# Exploring an antibody interface with a Macrococcus phosphatase

The target, a Macrococcus phosphatase: MSAIMNEISINPEGVTPFFQVHSEKRVKFSWDKLDKNIVTDLIHTIFGETQITMTVLIGCSYELNFVKEKTGIGKFFTITNWKETFIESEDRELQFAIVQIERIKRDEIINYCMKIKNGHPQAYITFKDETSLLYVSTDVMDIVSQDRSLFTDLKKKYHDIVDVYWEA

The starting antibody Fv, with heavy (H:) and light (L:) chains each numbered sequentially: VH: QVQLVQSGAEVKKPGASVKVSCKASGYDSAFQHIHWVRQAPGQGLEWMGRIFRGVDYMKYAPRLQDRVTMTRDTSTSTVYMELSSLRSEDTAVYYCARLDDDWFILYWGQGTTVTVSS VL: DVVMTQSPLSLPVTLGQPASISCKSSQSLLDSFGYDQLHWFQQRPGQSPRRLIYKADFRDSGVPDRFSGSGSGTDFTLKISRVEAEDVGVYYCMQDLQATLTFGQGTRLEIK

In silico complex, binder last:
């Protein structure tokens, strides 16, 4: 229960983190309704002062051939720790290489988010602490958390911009 | 904005092969599946298979696996579907499609008509 | 391996009357998050398929409210409350719970 963020997978063949949890533990935002001020508030609200770990998909292998994803993360994040692991696809024929990088700064995440909003190519990337996870793509900014008071506060404060597509 | 643009219509004789292209325009991640679906005149939709753009990993419908080959060109963001040993029942409109993981939306190409006639 | 079965396969309807199309799957389409991975498409003559309903009962953008989806698990229904001339075409259910896609056979809707 307390380690639910460690059970969420990042995998092109799997569902995104939003679809791996129940509705009371998630919220989705579309980029067209977010600006830098809102993104800044979200990042600080989600993570507070906790240590943030970035997880990024860096490549895939099939039959001993490895294809590297062009992530671009070095442009946005200081890479001080590179913890590489592999996960198998559902049919066990693909191996996805993921990397975890610790002690990500909030301003790095905010800058990355604003570049994504402005057209920068995405990576398969998440940011997490012990209770909360942020998934960022070119289309959405998704928040998953065990902290129920967080969602009560966020949905109240940002009622007009939270996407209700999957919450109805 | 991703669009899927397919190659033009083809007329083929029985026993020949056809190769249809599908190009993603706009930004496109290397780790996506492209599906191929066909529709014979007056018939329903038939899934043919999928190709994972990141590596050479394909799955084909069992009915077609002996005749279908899917390939990719990563430099042009293009995938190809080739169907060999064509028969008259292969006359169909061939679609490529991509499933959007963020919203679970299926985007379709415009379709490619392949006519197999003697 | 998921088999999708539609009924009826042919559906003549009088303008302004309701229409109902059934789709049954050989196994449950309900995912671990409580969503049915079942979608409805409309194909008008000469056109590519257009999504109408996704995840069993969510109407796509721009789809008239006379279209509705219902059901869960293995049994699903698409309803048109009042058929209009523009509704002529073939309707398909489709599942995408797994890496492969499976379509129903299609239901041809025609005006009597």
């Amino acid at each position: 229960m307390s380690a639910i963020m460690n059970e969420i997978s990042i995998n092109p063949e799997g569902v995104t983190p939003f679809f791996q949890v129940h509705s009371e533990k998630r919220v989705k935002f579309s980029w067209d309704k977010l600006d830098k001020n809102i993104v800044t508030d979200l990042i600080h609200t989600i993570f507070g002062e906790t240590q943030i770990t970035m997880t990024v998909l860096i490549g895939c292998s099939y039959e001993l051939n490895f294809v590297k994803e062009k992530t671009g993360i070095g442009k946005f994040f200081t890479i001080t720790n590179w913890k590489e692991t592999f996960i198998e696809s559902e049919d066990r024929e693909l191996q996805f290489a993921i990397v975890q990088i610790e002690r990500i700064k909030r301003d790095e995440i905010i800058n990355y988010c604003m570049k994504i909003k402005n057209g920068h190519p995405q990576a398969y990337i998440t940011f997490k602490d012990e209770t909360s996870l942020l998934y960022v793509s070119t289309d959405v900014m998704d928040i998953v958390s065990q902290d129920r008071s967080l969602f009560t506060d966020l949905k109240k404060k940002y009622h007009d911009i939270v996407d209700v597509y999957w919450e109805a | 904005q991703v669009q899927l643009v397919q190659s033009g219509a083809e007329v083929k004789k029985p026993g020949a092969s056809v190769k249809v292209s599908c190009k993603a325009s706009g930004y496109d991640s290397a780790f996506q599946h492209i599906h191929w679906v066909r529709q014979a005149p007056g018939q329903g939709l038939e899934w043919m298979g999928r190709i994972f753009r990141g590596v050479d990993y394909m799955k084909y419908a069992p009915r077609l696996q002996d005749r279908v080959t899917m390939t990719r060109d990563t430099s042009t963001s293009t995938v190809y579907m080739e169907l060999s040993s064509l028969r008259s029942e292969d006359t169909a409109v061939y679609y490529c499609a991509r499933l959007d993981d963020d919203w679970f939306i299926l985007y379709w190409g415009q379709g490619t008509t392949v006519t197999v006639s003697s | 391996d998921v088999v999708m079965t539609q009924s009826p396969l042919s559906l003549p309807v009088t303008l302004g009357q309701p229409a109902s199309i059934s789709c049954k799957s050989s196994q449950s389409l309900l995912d671990s998050f409580g969503y049915d991975q079942l979608h409805w498409f409309q194909q008008r003559p000469g056109q590519s398929p257009r999504r109408l309903i996704y995840k069993a009962d969510f109407r796509d953008s721009g789809v008239p409210d006379r279209f509705s989806g219902s059901g869960s698990g293995t049994d699903f229904t698409l309803k048109i409350s009042r058929v209009e001339a523009e509704d002529v075409g073939v309707y398909y259910c489709m599942q995408d719970l797994q890496a492969t896609l499976t379509f129903g056979q299609g239901t041809r809707l025609e005006i009597k």

However plausible, all structures and binding effects here are computed rather than measured.

## Round 1: F to V at H:52, Y to W at H:57

In this binder, F to V at position H:52 with Y to W at position H:57 is predicted to reduce binding greatly. Originally, H:F52 rests against target L94 and F96, while H:Y57 lies against Y62, E93 and L94 and hydrogen-bonds to D91. The variant cannot be placed reliably, but valine's shorter reach and the missing hydroxyl are plausible costs.

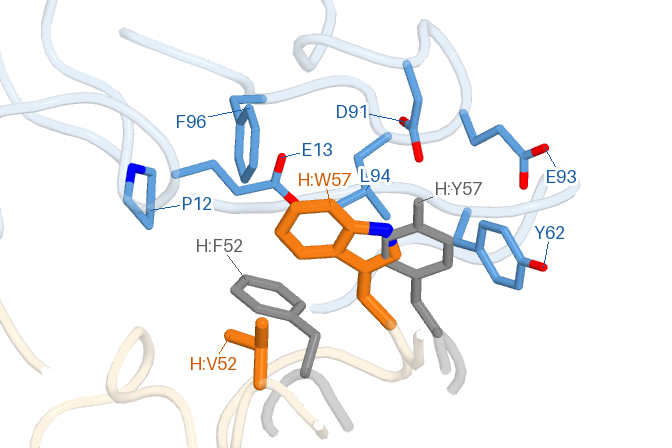
Replacements at H:52 and H:57 on the earlier pose, with old side chains gray, new ones orange, and target residues including D91, L94 and F96 blue. Throughout, dashed lines are the polar contacts of just the one model drawn; the text follows the consensus of the predictions, so the two can differ.

## Round 2: F to M at H:52, W to S at H:103

Our model estimates that F to M at position H:52 with W to S at position H:103 diminishes binding. No dependable pose emerges. Besides losing the H:52 ring, the variant gives up a tryptophan covering target K28, V140, D163 and Y165, probably too broad a surface for serine.

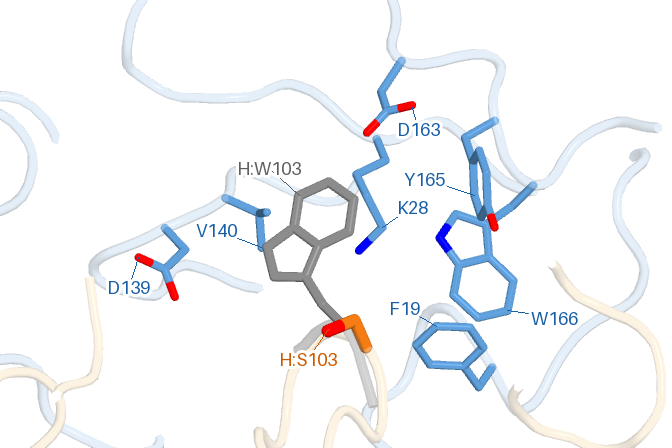
W to S at H:103, with target K28, V140, D163 and Y165.

## Round 3: R to E at H:50

With R to E at position H:50, we'd expect binding far weaker than the incumbent's, still the starting design. H:R50 has no persistent target contact and the variant's placement is uncertain, so contacts offer no explanation. Perhaps negative charge suits this acidic site poorly.

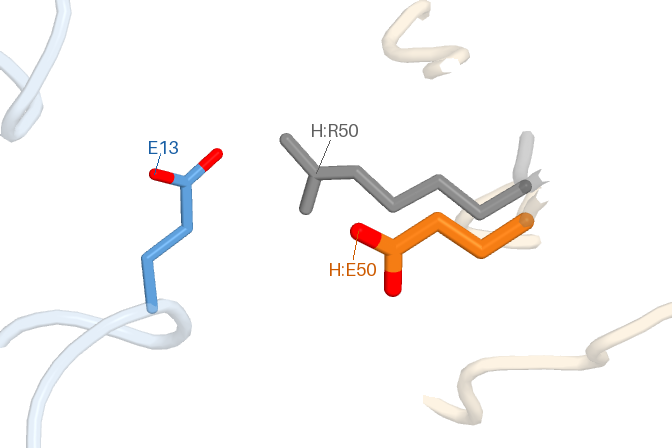
R to E at H:50 on the earlier pose, with target E13.

## Round 4: F to L at H:31, Y to R at L:54

Consider F to L at position H:31 with Y to R at position L:54, which sharply worsens predicted binding. The original rings meet target P12, L57, G59, C60 and E69 (H:F31) and W166 (L:Y54). Either loss could matter, and the variant gives no trustworthy pose to inspect.

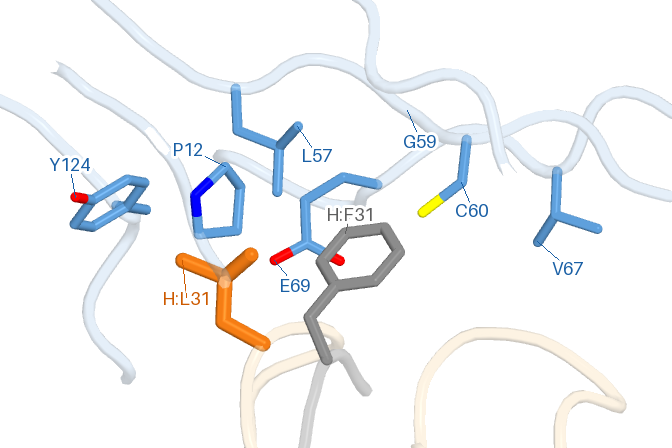
F to L at H:31, with target P12, L57, C60 and E69.

## Round 5: F to Y at H:31 and L:33

In this binder, F to Y at positions H:31 and L:33 boosts predicted binding. H:Y31 now leans on target E69 and Y124 and hydrogen-bonds to E69, which phenylalanine's side chain cannot do. L:Y33 trades target V15, F19 and Q20 for a brush with S9. Elsewhere, H:K59 gains a salt bridge to target E93, and H:V55 leaves Y62. The new hydrogen bond may help, though neither replacement is isolated. Both carry forward.

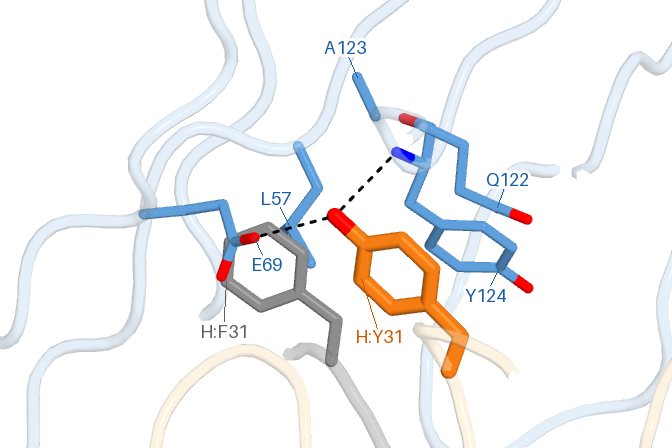
F to Y at H:31 on the new pose, with target L57, E69 and Y124.

## Round 6: V to W at H:55, K to I at L:55

Our model estimates that V to W at position H:55 with K to I at position L:55 greatly diminishes binding. In the incumbent, H:V55 sits against target C60 and L:K55 grazes V15. Tryptophan may be too bulky, but the variant's pose is unresolved.

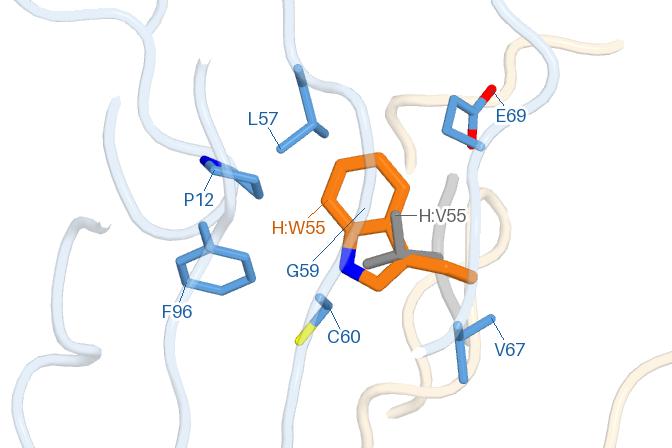
V to W at H:55 on the earlier pose, with target C60, V67 and F96.

## Round 7: F to V at H:104, G to F at L:34

For F to V at position H:104 with G to F at position L:34, we'd expect binding much weaker than the incumbent's. H:F104 nestles against target F19 and W166, while L:G34 makes no lasting contact. Without a reliable new pose, lost aromatic packing and a distorted light-chain loop both remain possible.

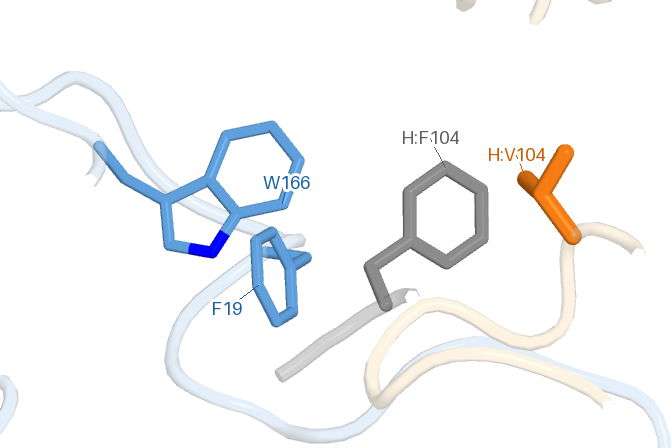
F to V at H:104 on the earlier pose, with target F19 and W166.

## Round 8: D to T at H:28

Consider D to T at position H:28, which improves modelled binding and is kept. Neither residue holds a target contact, so the effect looks indirect, perhaps through reduced negative charge. H:Y31 gains target P12, and H:H33 touches and hydrogen-bonds to E13, although the H:K59 salt bridge disappears.

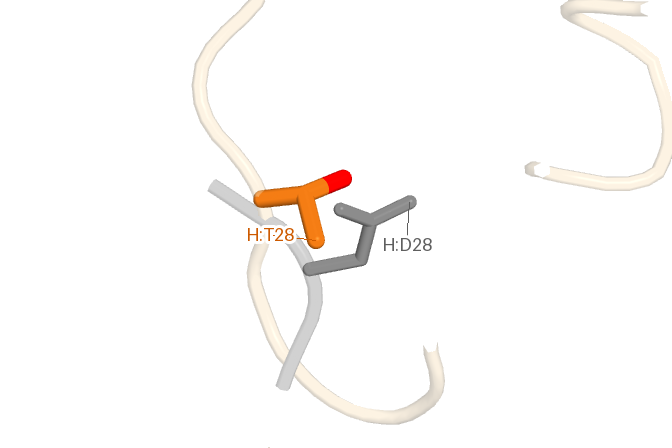
D to T at H:28 on the new pose, with no target residue close enough to draw.

## Round 9: G to M at H:54, D to H at H:101

In this binder, G to M at position H:54 with D to H at position H:101 is predicted to boost binding. Where glycine only skims target V67, methionine reaches C60, V67 and E69. H:H101 rests on target E13, replacing aspartate's packing and backbone hydrogen bond with T16. H:Y31 also gains a hydrogen bond to the target's G59 backbone. Added burial and reduced negative charge could each contribute, and both replacements stay.

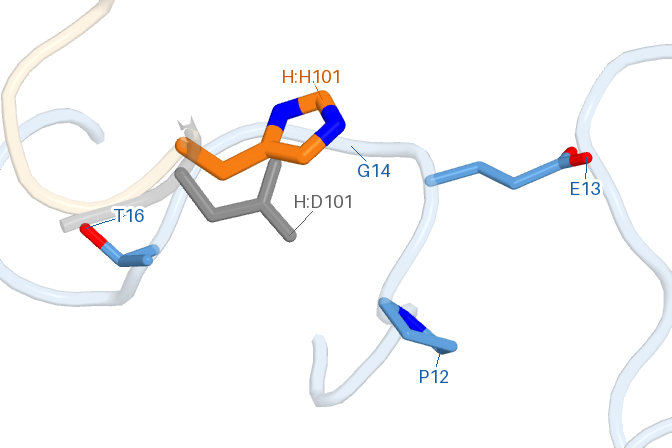
D to H at H:101, with target P12, E13, G14 and T16.

## Round 10: D to R at H:100

Our model estimates that D to R at position H:100 diminishes binding. H:D100 lies near the like-charged target D139, so reversal looks attractive. Yet arginine finds no steady partner, and L:D60 loses its hydrogen bond to target Y165. Aspartate may help shape the loop, and it remains.

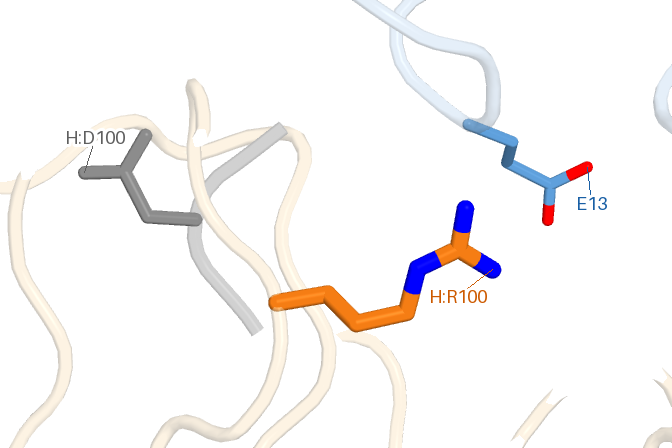
D to R at H:100 on the new pose, with target E13.

## Round 11: V to W at H:55

For V to W at position H:55 alone, we'd expect binding far weaker than the incumbent's. Valine fits against target C60, Y62 and V67, whereas tryptophan loses Y62. H:Y57 gains a hydrogen bond to target E93, but H:Y31 loses its bond to G59, and H:H33 and H:F52 stop packing against E13 and F96, respectively. The bulky ring seems to disturb its neighbours, which could also explain round 6.

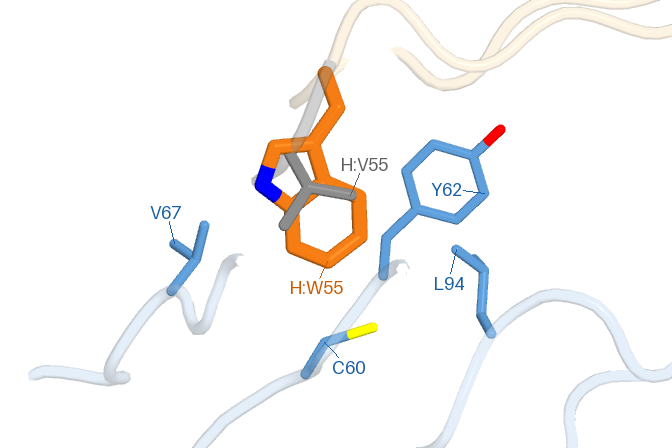
V to W at H:55, with target C60, Y62, V67 and L94.

## Round 12: D to S at L:60

Consider D to S at position L:60, which improves predicted binding and joins the incumbent. Aspartate's hydrogen bond to target Y165 goes, serine makes no stable contact, and H:H33 loses its packing against target E13. These losses do not explain the gain, though shedding negative charge might.

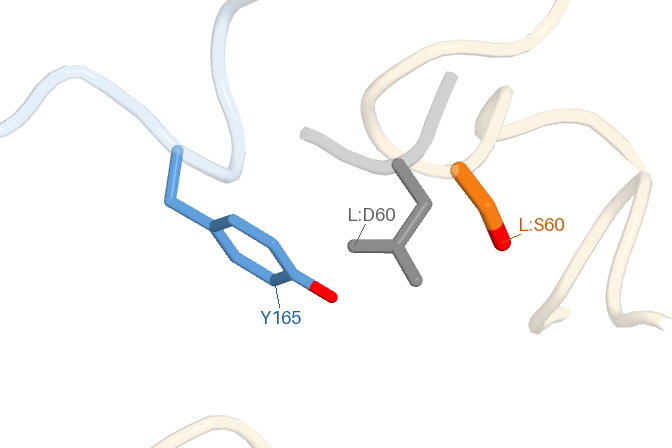
D to S at L:60, with target Y165.

## Round 13: Y to F at H:27, Y to H at H:31

In this binder, Y to F at position H:27 with Y to H at position H:31 reduces computed binding. H:F27 lets go of target P121 and T138. H:H31 retains target P12, L57 and F96 but loses the hydrogen bonds to G59 and E69. The pose shifts: H:T28 engages target P121 and Q122, and H:S29 engages E69, while H:H33 loses its bond to E13, H:R50 its salt bridge to D91, and H:V55 its contact with C60. Either tyrosine may help anchor the loop.

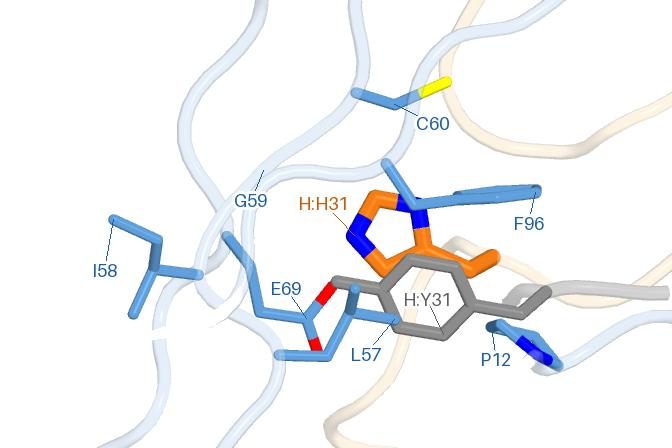
Y to H at H:31, with target P12, L57, G59, E69 and F96.

## Round 14: M to T at H:58, Y to I at L:35

Our model estimates that M to T at position H:58 with Y to I at position L:35 diminishes binding. Neither H:58 residue steadily engages the target. L:Y35 lies against target F19 and W166 and hydrogen-bonds to R26 and the F19 backbone, whereas isoleucine merely grazes F19 and Q20. H:W103 also loses target D163, and H:F104 and L:K55 lose W166. Removing tyrosine is the likelier cause, though it is not isolated.

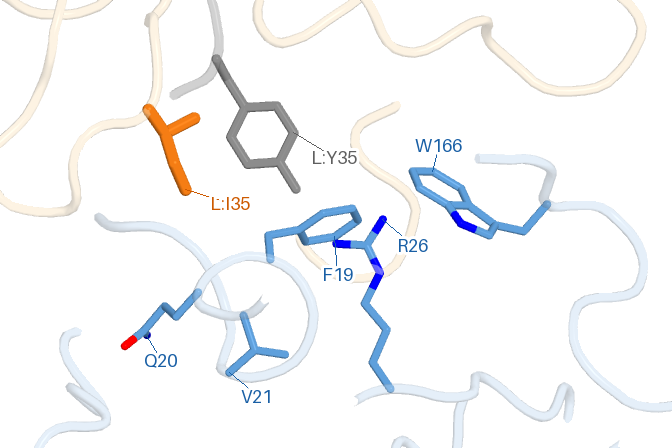
Y to I at L:35, with target F19, Q20, R26 and W166.

## What this target wants from a binder

The best design comes from round 12 and is predicted to bind far better than the start. It carries H:T28, H:Y31, H:M54, H:H101, L:Y33 and L:S60.

Its sequence: VH: QVQLVQSGAEVKKPGASVKVSCKASGYTSAYQHIHWVRQAPGQGLEWMGRIFRMVDYMKYAPRLQDRVTMTRDTSTSTVYMELSSLRSEDTAVYYCARLDHDWFILYWGQGTTVTVSS VL: DVVMTQSPLSLPVTLGQPASISCKSSQSLLDSYGYDQLHWFQQRPGQSPRRLIYKADFRSSGVPDRFSGSGSGTDFTLKISRVEAEDVGVYYCMQDLQATLTFGQGTRLEIK

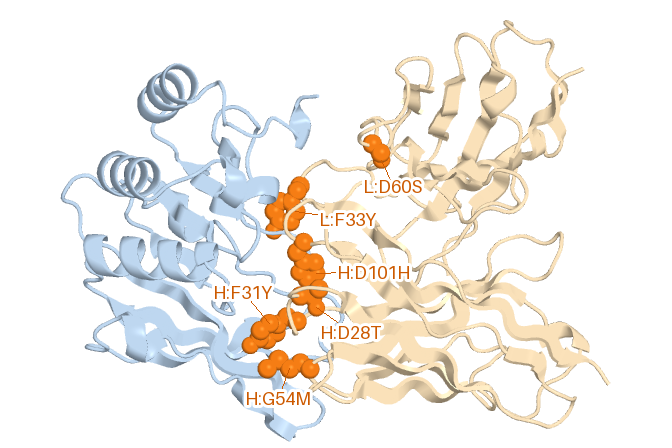
The final complex, with the target pale blue, the binder pale orange and side chains that differ from the start as orange spheres.

The predictions favor aromatic packing supported by hydrogen bonds. Tyrosine suits H:31 beside target G59 and E69, H:57 beside D91, H:27 beside P121, and L:35 beside F19 and R26. Large hydrophobic rings suit H:52 against target L94 and F96, H:103 against V140 and Y165, and H:104 against F19 and W166. Flexible methionine at H:54 and compact valine at H:55 cover target C60 and V67. Most of these preferences rest on paired replacements, so individual credit is uncertain.

The predictions also favor arginine at H:50, opposite target D91, and small neutral polar residues over aspartate at H:28 and L:60. They argue against shrinking the contacting aromatics, or placing tryptophan at H:55, glutamate at H:50 or arginine at H:100, however inviting the nearby target D139 looks.